# Mutating a minibinder against zebrafish osteoclast-stimulating factor 1

The starting design is a helical minibinder of 91 residues. It rests its third and fourth helices, and the loop between them, against osteoclast-stimulating factor 1 from Danio rerio.

Target sequence: MSKPPPKPAKPGQVKVYRALFTFDPRTPDELYFEEGDILYISDTSDSNWWKGTCRGRTGLIPSNYVAEQAESIDNPMHEAAKRGNLSWLRECLDNKVGINGLDKAGNTSLYWACHGGHKDVVEILLSQPNCELNQQNKLGDTPLHAAAWKGYSDIVEMLLNKNARTDVVNNEKKTALDMATNAQCASLLKRKLGGVILRTHSNAEEYLDDEDSD

Starting design: GRAMKKALEALAEFVRDSLEAVEEEGEKITKKELEEGFKKIYKEYGVSEEDPQAFSLLDRVKMLLIDADGGVDVEDFAEVLRTVEEYLAQQ

Predicted starting complex, target first:
Amino acid sequence: MSKPPPKPAKPGQVKVYRALFTFDPRTPDELYFEEGDILYISDTSDSNWWKGTCRGRTGLIPSNYVAEQAESIDNPMHEAAKRGNLSWLRECLDNKVGINGLDKAGNTSLYWACHGGHKDVVEILLSQPNCELNQQNKLGDTPLHAAAWKGYSDIVEMLLNKNARTDVVNNEKKTALDMATNAQCASLLKRKLGGVILRTHSNAEEYLDDEDSD
Amino acid sequence: GRAMKKALEALAEFVRDSLEAVEEEGEKITKKELEEGFKKIYKEYGVSEEDPQAFSLLDRVKMLLIDADGGVDVEDFAEVLRTVEEYLAQQ
Repeated sequence: MSKPPPKPAKPGQVKVYRALFTFDPRTPDELYFEEGDILYISDTSDSNWWKGTCRGRTGLIPSNYVAEQAESIDNPMHEAAKRGNLSWLRECLDNKVGINGLDKAGNTSLYWACHGGHKDVVEILLSQPNCELNQQNKLGDTPLHAAAWKGYSDIVEMLLNKNARTDVVNNEKKTALDMATNAQCASLLKRKLGGVILRTHSNAEEYLDDEDSD
Repeated sequence: GRAMKKALEALAEFVRDSLEAVEEEGEKITKKELEEGFKKIYKEYGVSEEDPQAFSLLDRVKMLLIDADGGVDVEDFAEVLRTVEEYLAQQ
């Protein structure tokens, strides 16, 4: 029985595959790659020859190779973000892989970088002009919820500096502040939500109460 | 209530024992087996899977294990345990 055909690429979308077998080109226009190499497919407009990039070289790949001898990688940014793999993250970005894809749980790669505490991955993702900051997963959590719950105050601050929304509630009706597990995250989120103002009636501002800032 | 608190305590022990089995004995425990263990403990303590806290905890655990198709590893178990303990602390 033949394998199902690969899903067609959407306009401007790069599809990523792992080669399962070495391909030896017969012409100069064809791409050489080895078993295990990562293929970035950018143009599927021709039915027989697709344009791809491997290890920085661009060339033609037979469409039936991709269908039969390669394995799709549906969310390559998610794997890089979960593992804190900066080199793979940068490779994906250099090859125009989209950064806002959703996994089965509805998470972006930014969510997983925040959940895992990978500040360096978060910084790179947030530097991208089209980075979605406020995607809610199937639990209704945003990346800010994950950072607050996991207690990564440096990541909470980075998200707030990029104007991540603080008013989003998850399926439990909790904001990121409601999810915060340490005083530093709570303090950062309270300042953005006006928590300092609420404390002024309790003499906290008069005594310079630091519990909210911690 | 009281039934949920006791279920959460039992879940923390279950997750801790599973973590030790994987770490010390090299056992392989699937995410399906872990999820069934949660459901069995809910049932044992009379907690409905549709109880808001029980449902929320199991959904969060399923999300944490989305990539554990090859078995739940030590880092996954540690995160699940931390999650159960957070729910317990809120009782």

On binder helix 3, M63 lies against the target's Y111, W112 and L139, while R60 forms salt bridges with the target's D141 and E172. The loop reaches target K82 and K104, and helix 4 runs past target W149 and K150. All structures and binding effects here are predicted by a model, so experiments might show otherwise.

## D59→A/E75→F/E79→D/E86→K

Binder D59 touches target L139, E75 has no steady partner, binder E79 meets target H115 and K150, and E86 grazes target W149. What follows when they become A, F, D and K?

Predicted affinity is higher, and this variant becomes the working design. K86 lies along target W149 and K150, hydrogen bonding to the W149 backbone and to target T181. F75 meets target R83, while A59 and D79 give up most or all contact. The lysine's new bonds may explain the gain, but no mutation is tested alone.

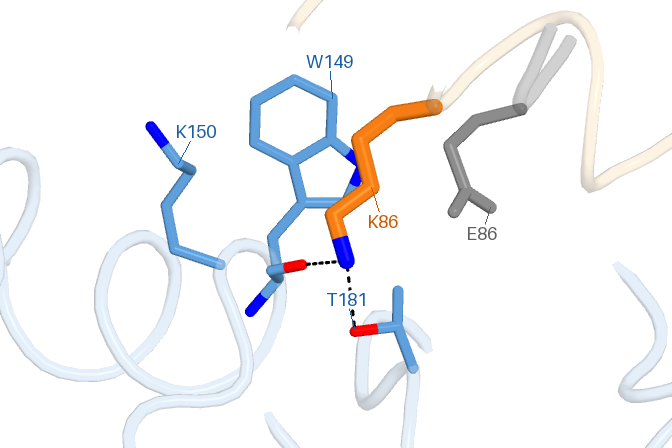
E86→K beside target W149, K150 and T181, with the old side chain gray, the new one orange and target residues blue. These views use one predicted model apiece and draw its polar contacts as dashes; the text counts only contacts that most of the models share.

## Q53→S/A59→I/K86→M/Y87→N

Binder K86 and Y87 both lean on target W149, A59 brushes target L139, and Q53 has no lasting contact. How does replacing all four affect the design?

The set is predicted to be strongly deleterious and is dropped. The binder can no longer be placed reliably, so its new contacts are unknown. Disturbing two neighbors of target W149 at once is a plausible cause.

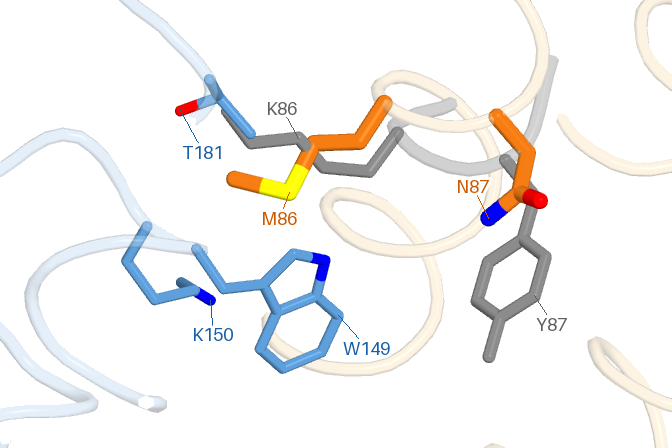
K86→M/Y87→N with target W149, K150 and T181.

## D69→R

D69, in the binder's loop, makes no steady contact with the target. What does reversing its charge do?

The mutation is predicted to be neutral, and the working design keeps D69. The arginine only skims target E71, probably too lightly to matter. Elsewhere, binder R60 and T83 leave target W149 as Q90 arrives there.

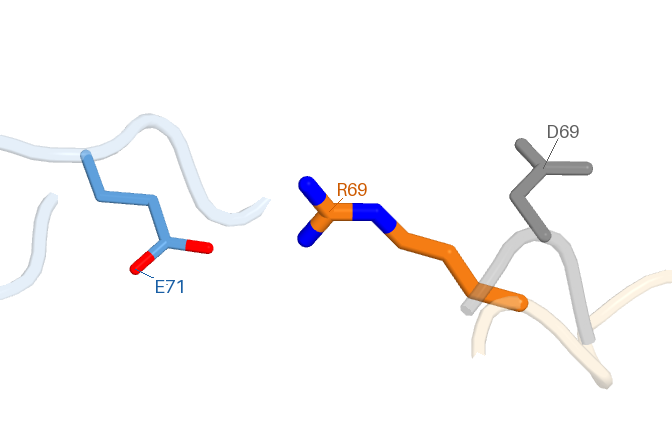
D69→R with target E71.

## D67→F/D69→R

Neither of these binder loop aspartates holds on to the target in the working design. What if D67 becomes aromatic while D69 turns positive?

Predicted affinity is far lower, and the pair is not kept. No dependable binding arrangement emerges, so contacts cannot explain the result. Since D69→R alone is neutral, the trouble in this background presumably lies with F67 or the combination.

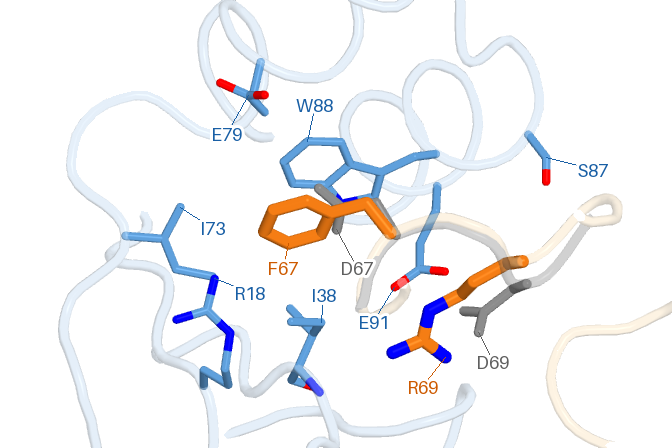
D67→F/D69→R, with the old binder laid onto the new pose, near target I73, E79, W88 and E91.

## D67→F/R82→D

Binder D67 lacks a steady partner, and binder R82 sits near the target's K150, another positive charge. How does the design fare with phenylalanine at the first site and aspartate at the second?

This pair is predicted to be strongly beneficial and is carried forward. F67 settles among target H78, E79, K82, D103 and W112, and D82 forms a salt bridge with target K150. Binder D76 also gains a bridge to target K82. Both the added packing and the switch from repulsion to attraction could contribute, and this variant cannot separate them.

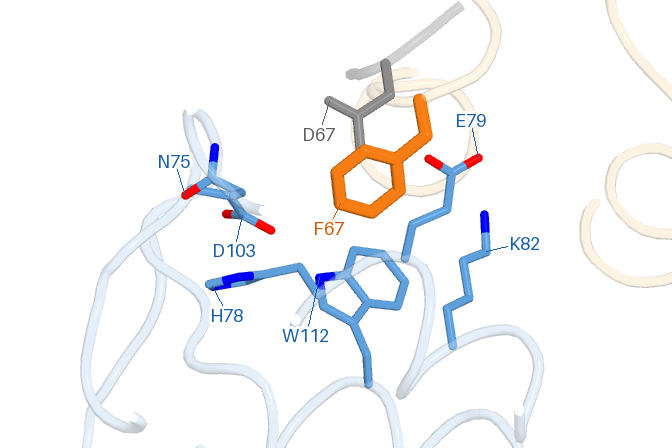
D67→F among target H78, E79, K82, D103 and W112.

## F67→D/V74→A

Binder F67 now fills the patch around target H78 and W112, whereas V74 has no regular target contact. What comes of restoring the aspartate and trimming the valine?

Predicted affinity is about the same, so the working design stands. D67 sits near the like charge of target D103, while binder D69 picks up a salt bridge to target K104. That the ring can go at so little cost suggests R82→D supplies much of the preceding gain.

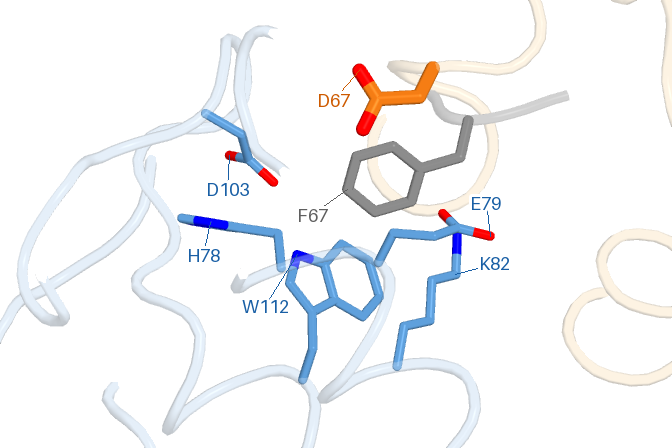
F67→D with target H78, K82, D103 and W112.

## F67→H/D76→Y

Binder F67 covers that same patch, and D76 forms salt bridges with target K82 and R83. What happens with histidine and tyrosine in their places?

Together they are predicted to be neutral and are not adopted. H67 stays against target H78, D103 and W112 and hydrogen bonds to K82 and D103, while Y76 rests on target K82. The new hydrogen bonds may offset the lost salt bridges.

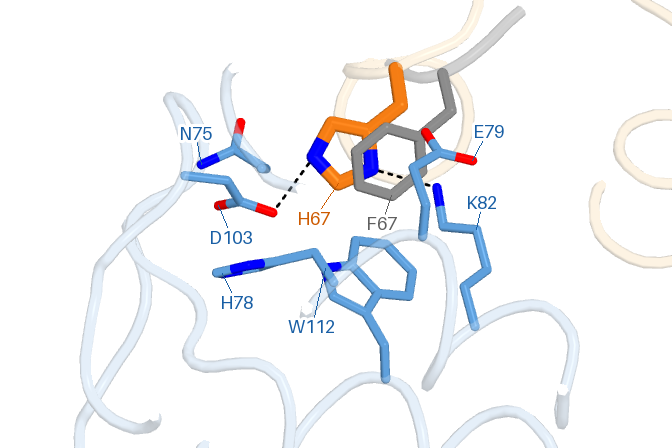
F67→H with target H78, K82, D103 and W112.

## S56→V/M63→F/D76→S/K86→Y

Binder S56 hydrogen bonds to target E172, and M63 nestles among target A105, Y111, W112 and L139. D76 pairs with target K82 and R83, and K86 touches target W149 and T181. What is the effect of changing all four?

The combination is predicted to be deleterious and is set aside. F63 contacts target A105, K138 and L139 but misses Y111 and W112, and binder I66 and F67 lose W112 too. V56 cannot make the serine's hydrogen bond, S76 forfeits the salt bridges, and Y86 stays on target W149. A rigid ring may fit poorly where flexible methionine sits, though any of the four could share the blame.

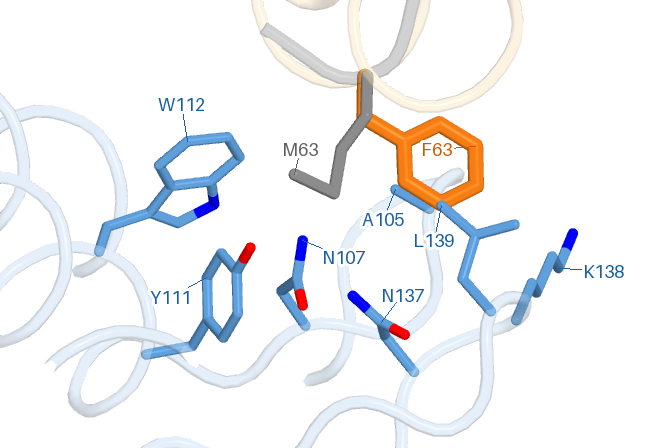
M63→F with target A105, Y111, W112, K138 and L139.

## Y45→H/I66→V/F67→D/D76→E

Binder Y45 has no steady target contact, I66 and F67 share target D103 and W112, and D76 bridges to target K82 and R83. What results from a histidine at 45, two smaller loop residues and a longer acid?

Little changes in predicted affinity, and none of these is retained. V66 shifts to target K104 and A105, and neither H45 nor E76 engages the target. Salt bridges from D67 to target K82 and from D69 to target K104 may compensate.

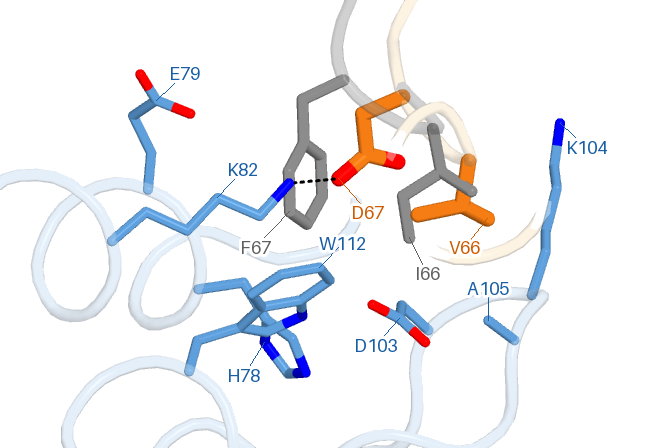
I66→V/F67→D with target K82, D103, K104, A105 and W112.

## F67→Q/D73→E

The binder's F67 spans target H78, E79, K82, D103 and W112, and its D73 pairs with target R83. How do glutamine and glutamate compare?

They are predicted to be neutral, leaving the working design as it is. E73 preserves the salt bridge, while Q67 makes only glancing contacts. Close packing at position 67 again appears dispensable.

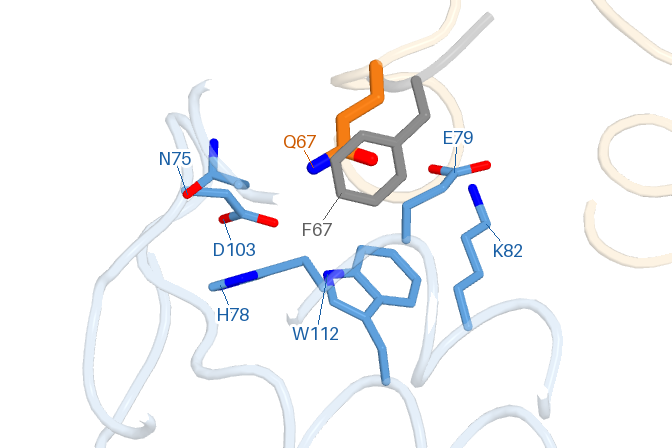
F67→Q with target N75, H78, E79 and D103.

## F67→D/D76→E

Binder F67 and D76 both contact target K82, one by packing and the other by charge. What do these two mutations do without those at 45 and 66?

Predicted affinity again holds roughly level, and the pair is left out. E76 loses the aspartate's salt bridges, but D67 pairs with target K82 despite the nearby target D103. One binder acid seems able to stand in for another at this lysine.

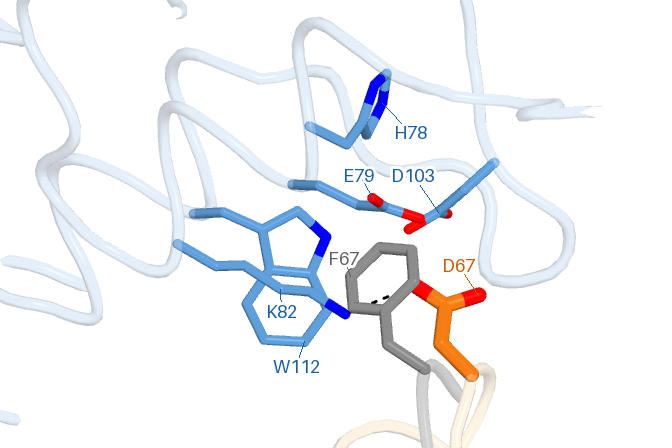
F67→D beside target E79, K82, D103 and W112.

## R60→K

Binder R60 lies against target L139 and forms a salt bridge with target D141. What happens when lysine supplies the positive charge?

This single mutation is predicted to be strongly deleterious, so R60 stays. K60 keeps both contacts and adds target W149, but binder M63 and L64 come away from target W112. The local contacts do not explain so large a drop. Arginine's broad, flat head may hold helix 3 in a position that lysine cannot maintain.

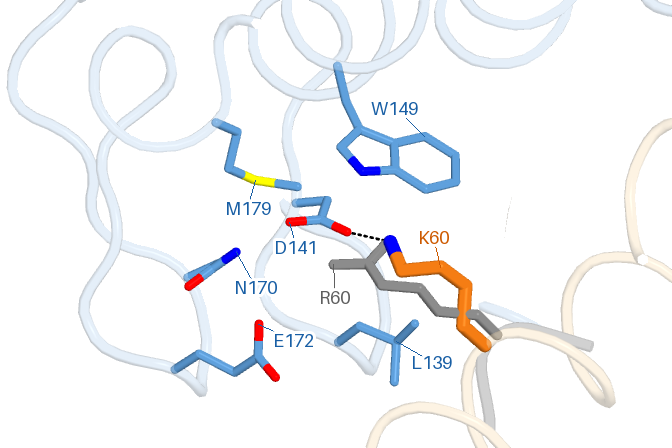
R60→K with target L139, D141, W149 and E172.

## D69→R

Binder D69 still has no steady partner, but the working design now carries F67 and D82. What does arginine do in this setting?

Predicted affinity is slightly higher, and R69 joins the working design. It forms a salt bridge with target E79, the likely source of the small gain. F67 and R69 together fare badly while the binder has R82, so their value appears to depend on position 82.

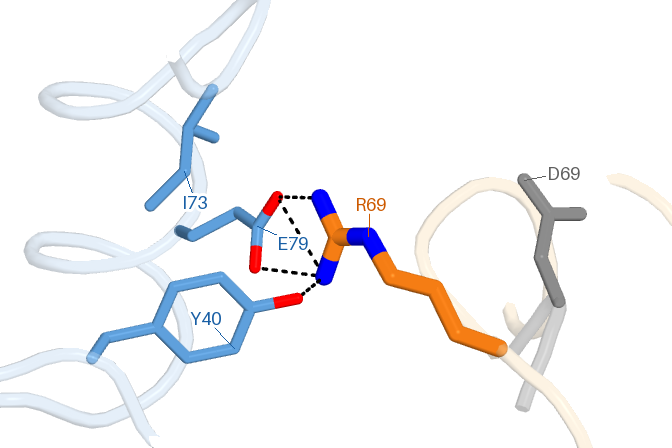
D69→R, with the old binder laid onto the new pose, near target Y40, I73 and E79.

## G26→K/K28→Y/F67→M/K86→M

Binder G26 and K28 make no lasting target contact, F67 occupies the patch around target H78, and K86 touches target W149 and T181. How does the design respond when all four change?

Predicted affinity is lower, and the variant is discarded. M67 keeps much of the patch but loses target N75 and D103, M86 loses target T181, and K26 and Y28 remain unengaged. Given the tolerance of position 67, K86→M is a reasonable suspect, although it is not isolated.

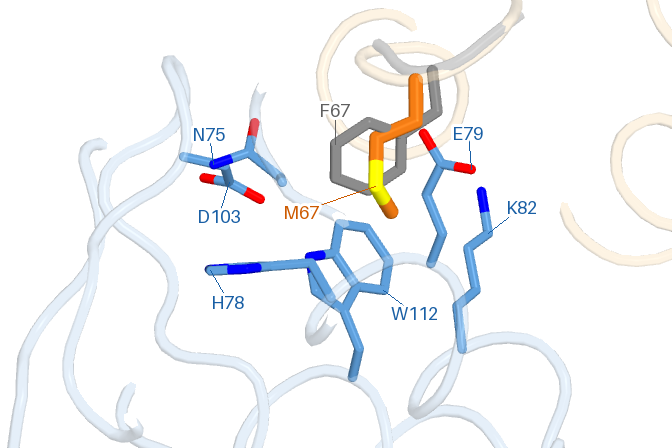
F67→M with target H78, E79, K82 and W112.

## F75→N

Binder F75 only brushes target R83. What does a small polar residue do here?

The swap is predicted to be neutral, and F75 remains. Binder N75 finds no steady partner, which suggests that the ring's light contact contributes little.

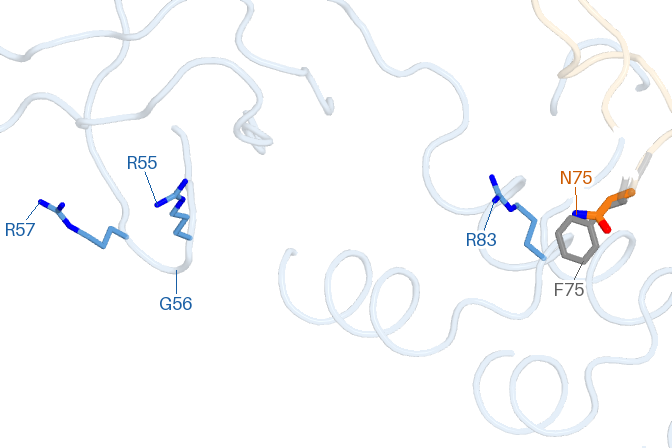
F75→N with target R55, G56, R57 and R83.

## The final design

The best design overall carries D59→A/D67→F/D69→R/E75→F/E79→D/R82→D/E86→K, and its predicted affinity is far higher than that of the start.

Final design: GRAMKKALEALAEFVRDSLEAVEEEGEKITKKELEEGFKKIYKEYGVSEEDPQAFSLLARVKMLLIFARGGVDVFDFADVLDTVEKYLAQQ

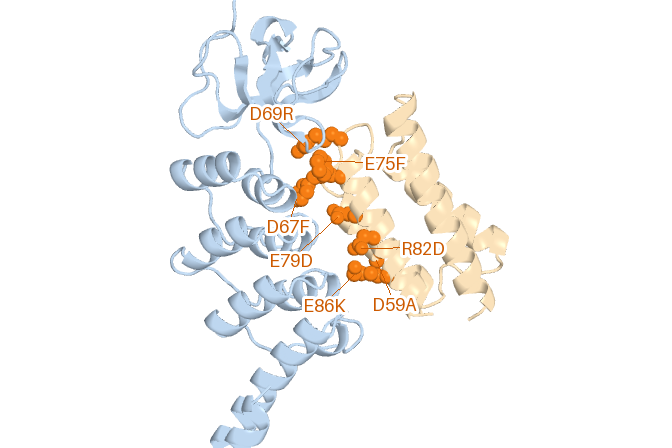
The whole final complex, with the target pale blue, the binder pale orange and side chains that differ from the start as orange spheres.

## What this target wants from a binder

On binder helix 3, the predictions favor arginine at 60, facing target D141. They also appear to favor methionine at 63, against target Y111 and W112, and serine at 56, bonded to target E172, though these two are changed only within a group.

On helix 4, they favor an acid at 82 opposite target K150, with lysine at 86 and tyrosine at 87 beside target W149. Every variant that replaces K86 has lower predicted affinity, but each also carries other mutations.

The loop is more forgiving. With D82 present, position 67 accepts aromatic, polar or acidic residues, and arginine at 69 adds a little by reaching target E79. Binder acids at 73 and 76 complement target R83 and K82, although D76 seems replaceable.

The predictions argue against lysine at 60 and, less directly, against a positive charge at 82, a bulky ring at 63, and replacing K86 and Y87 together.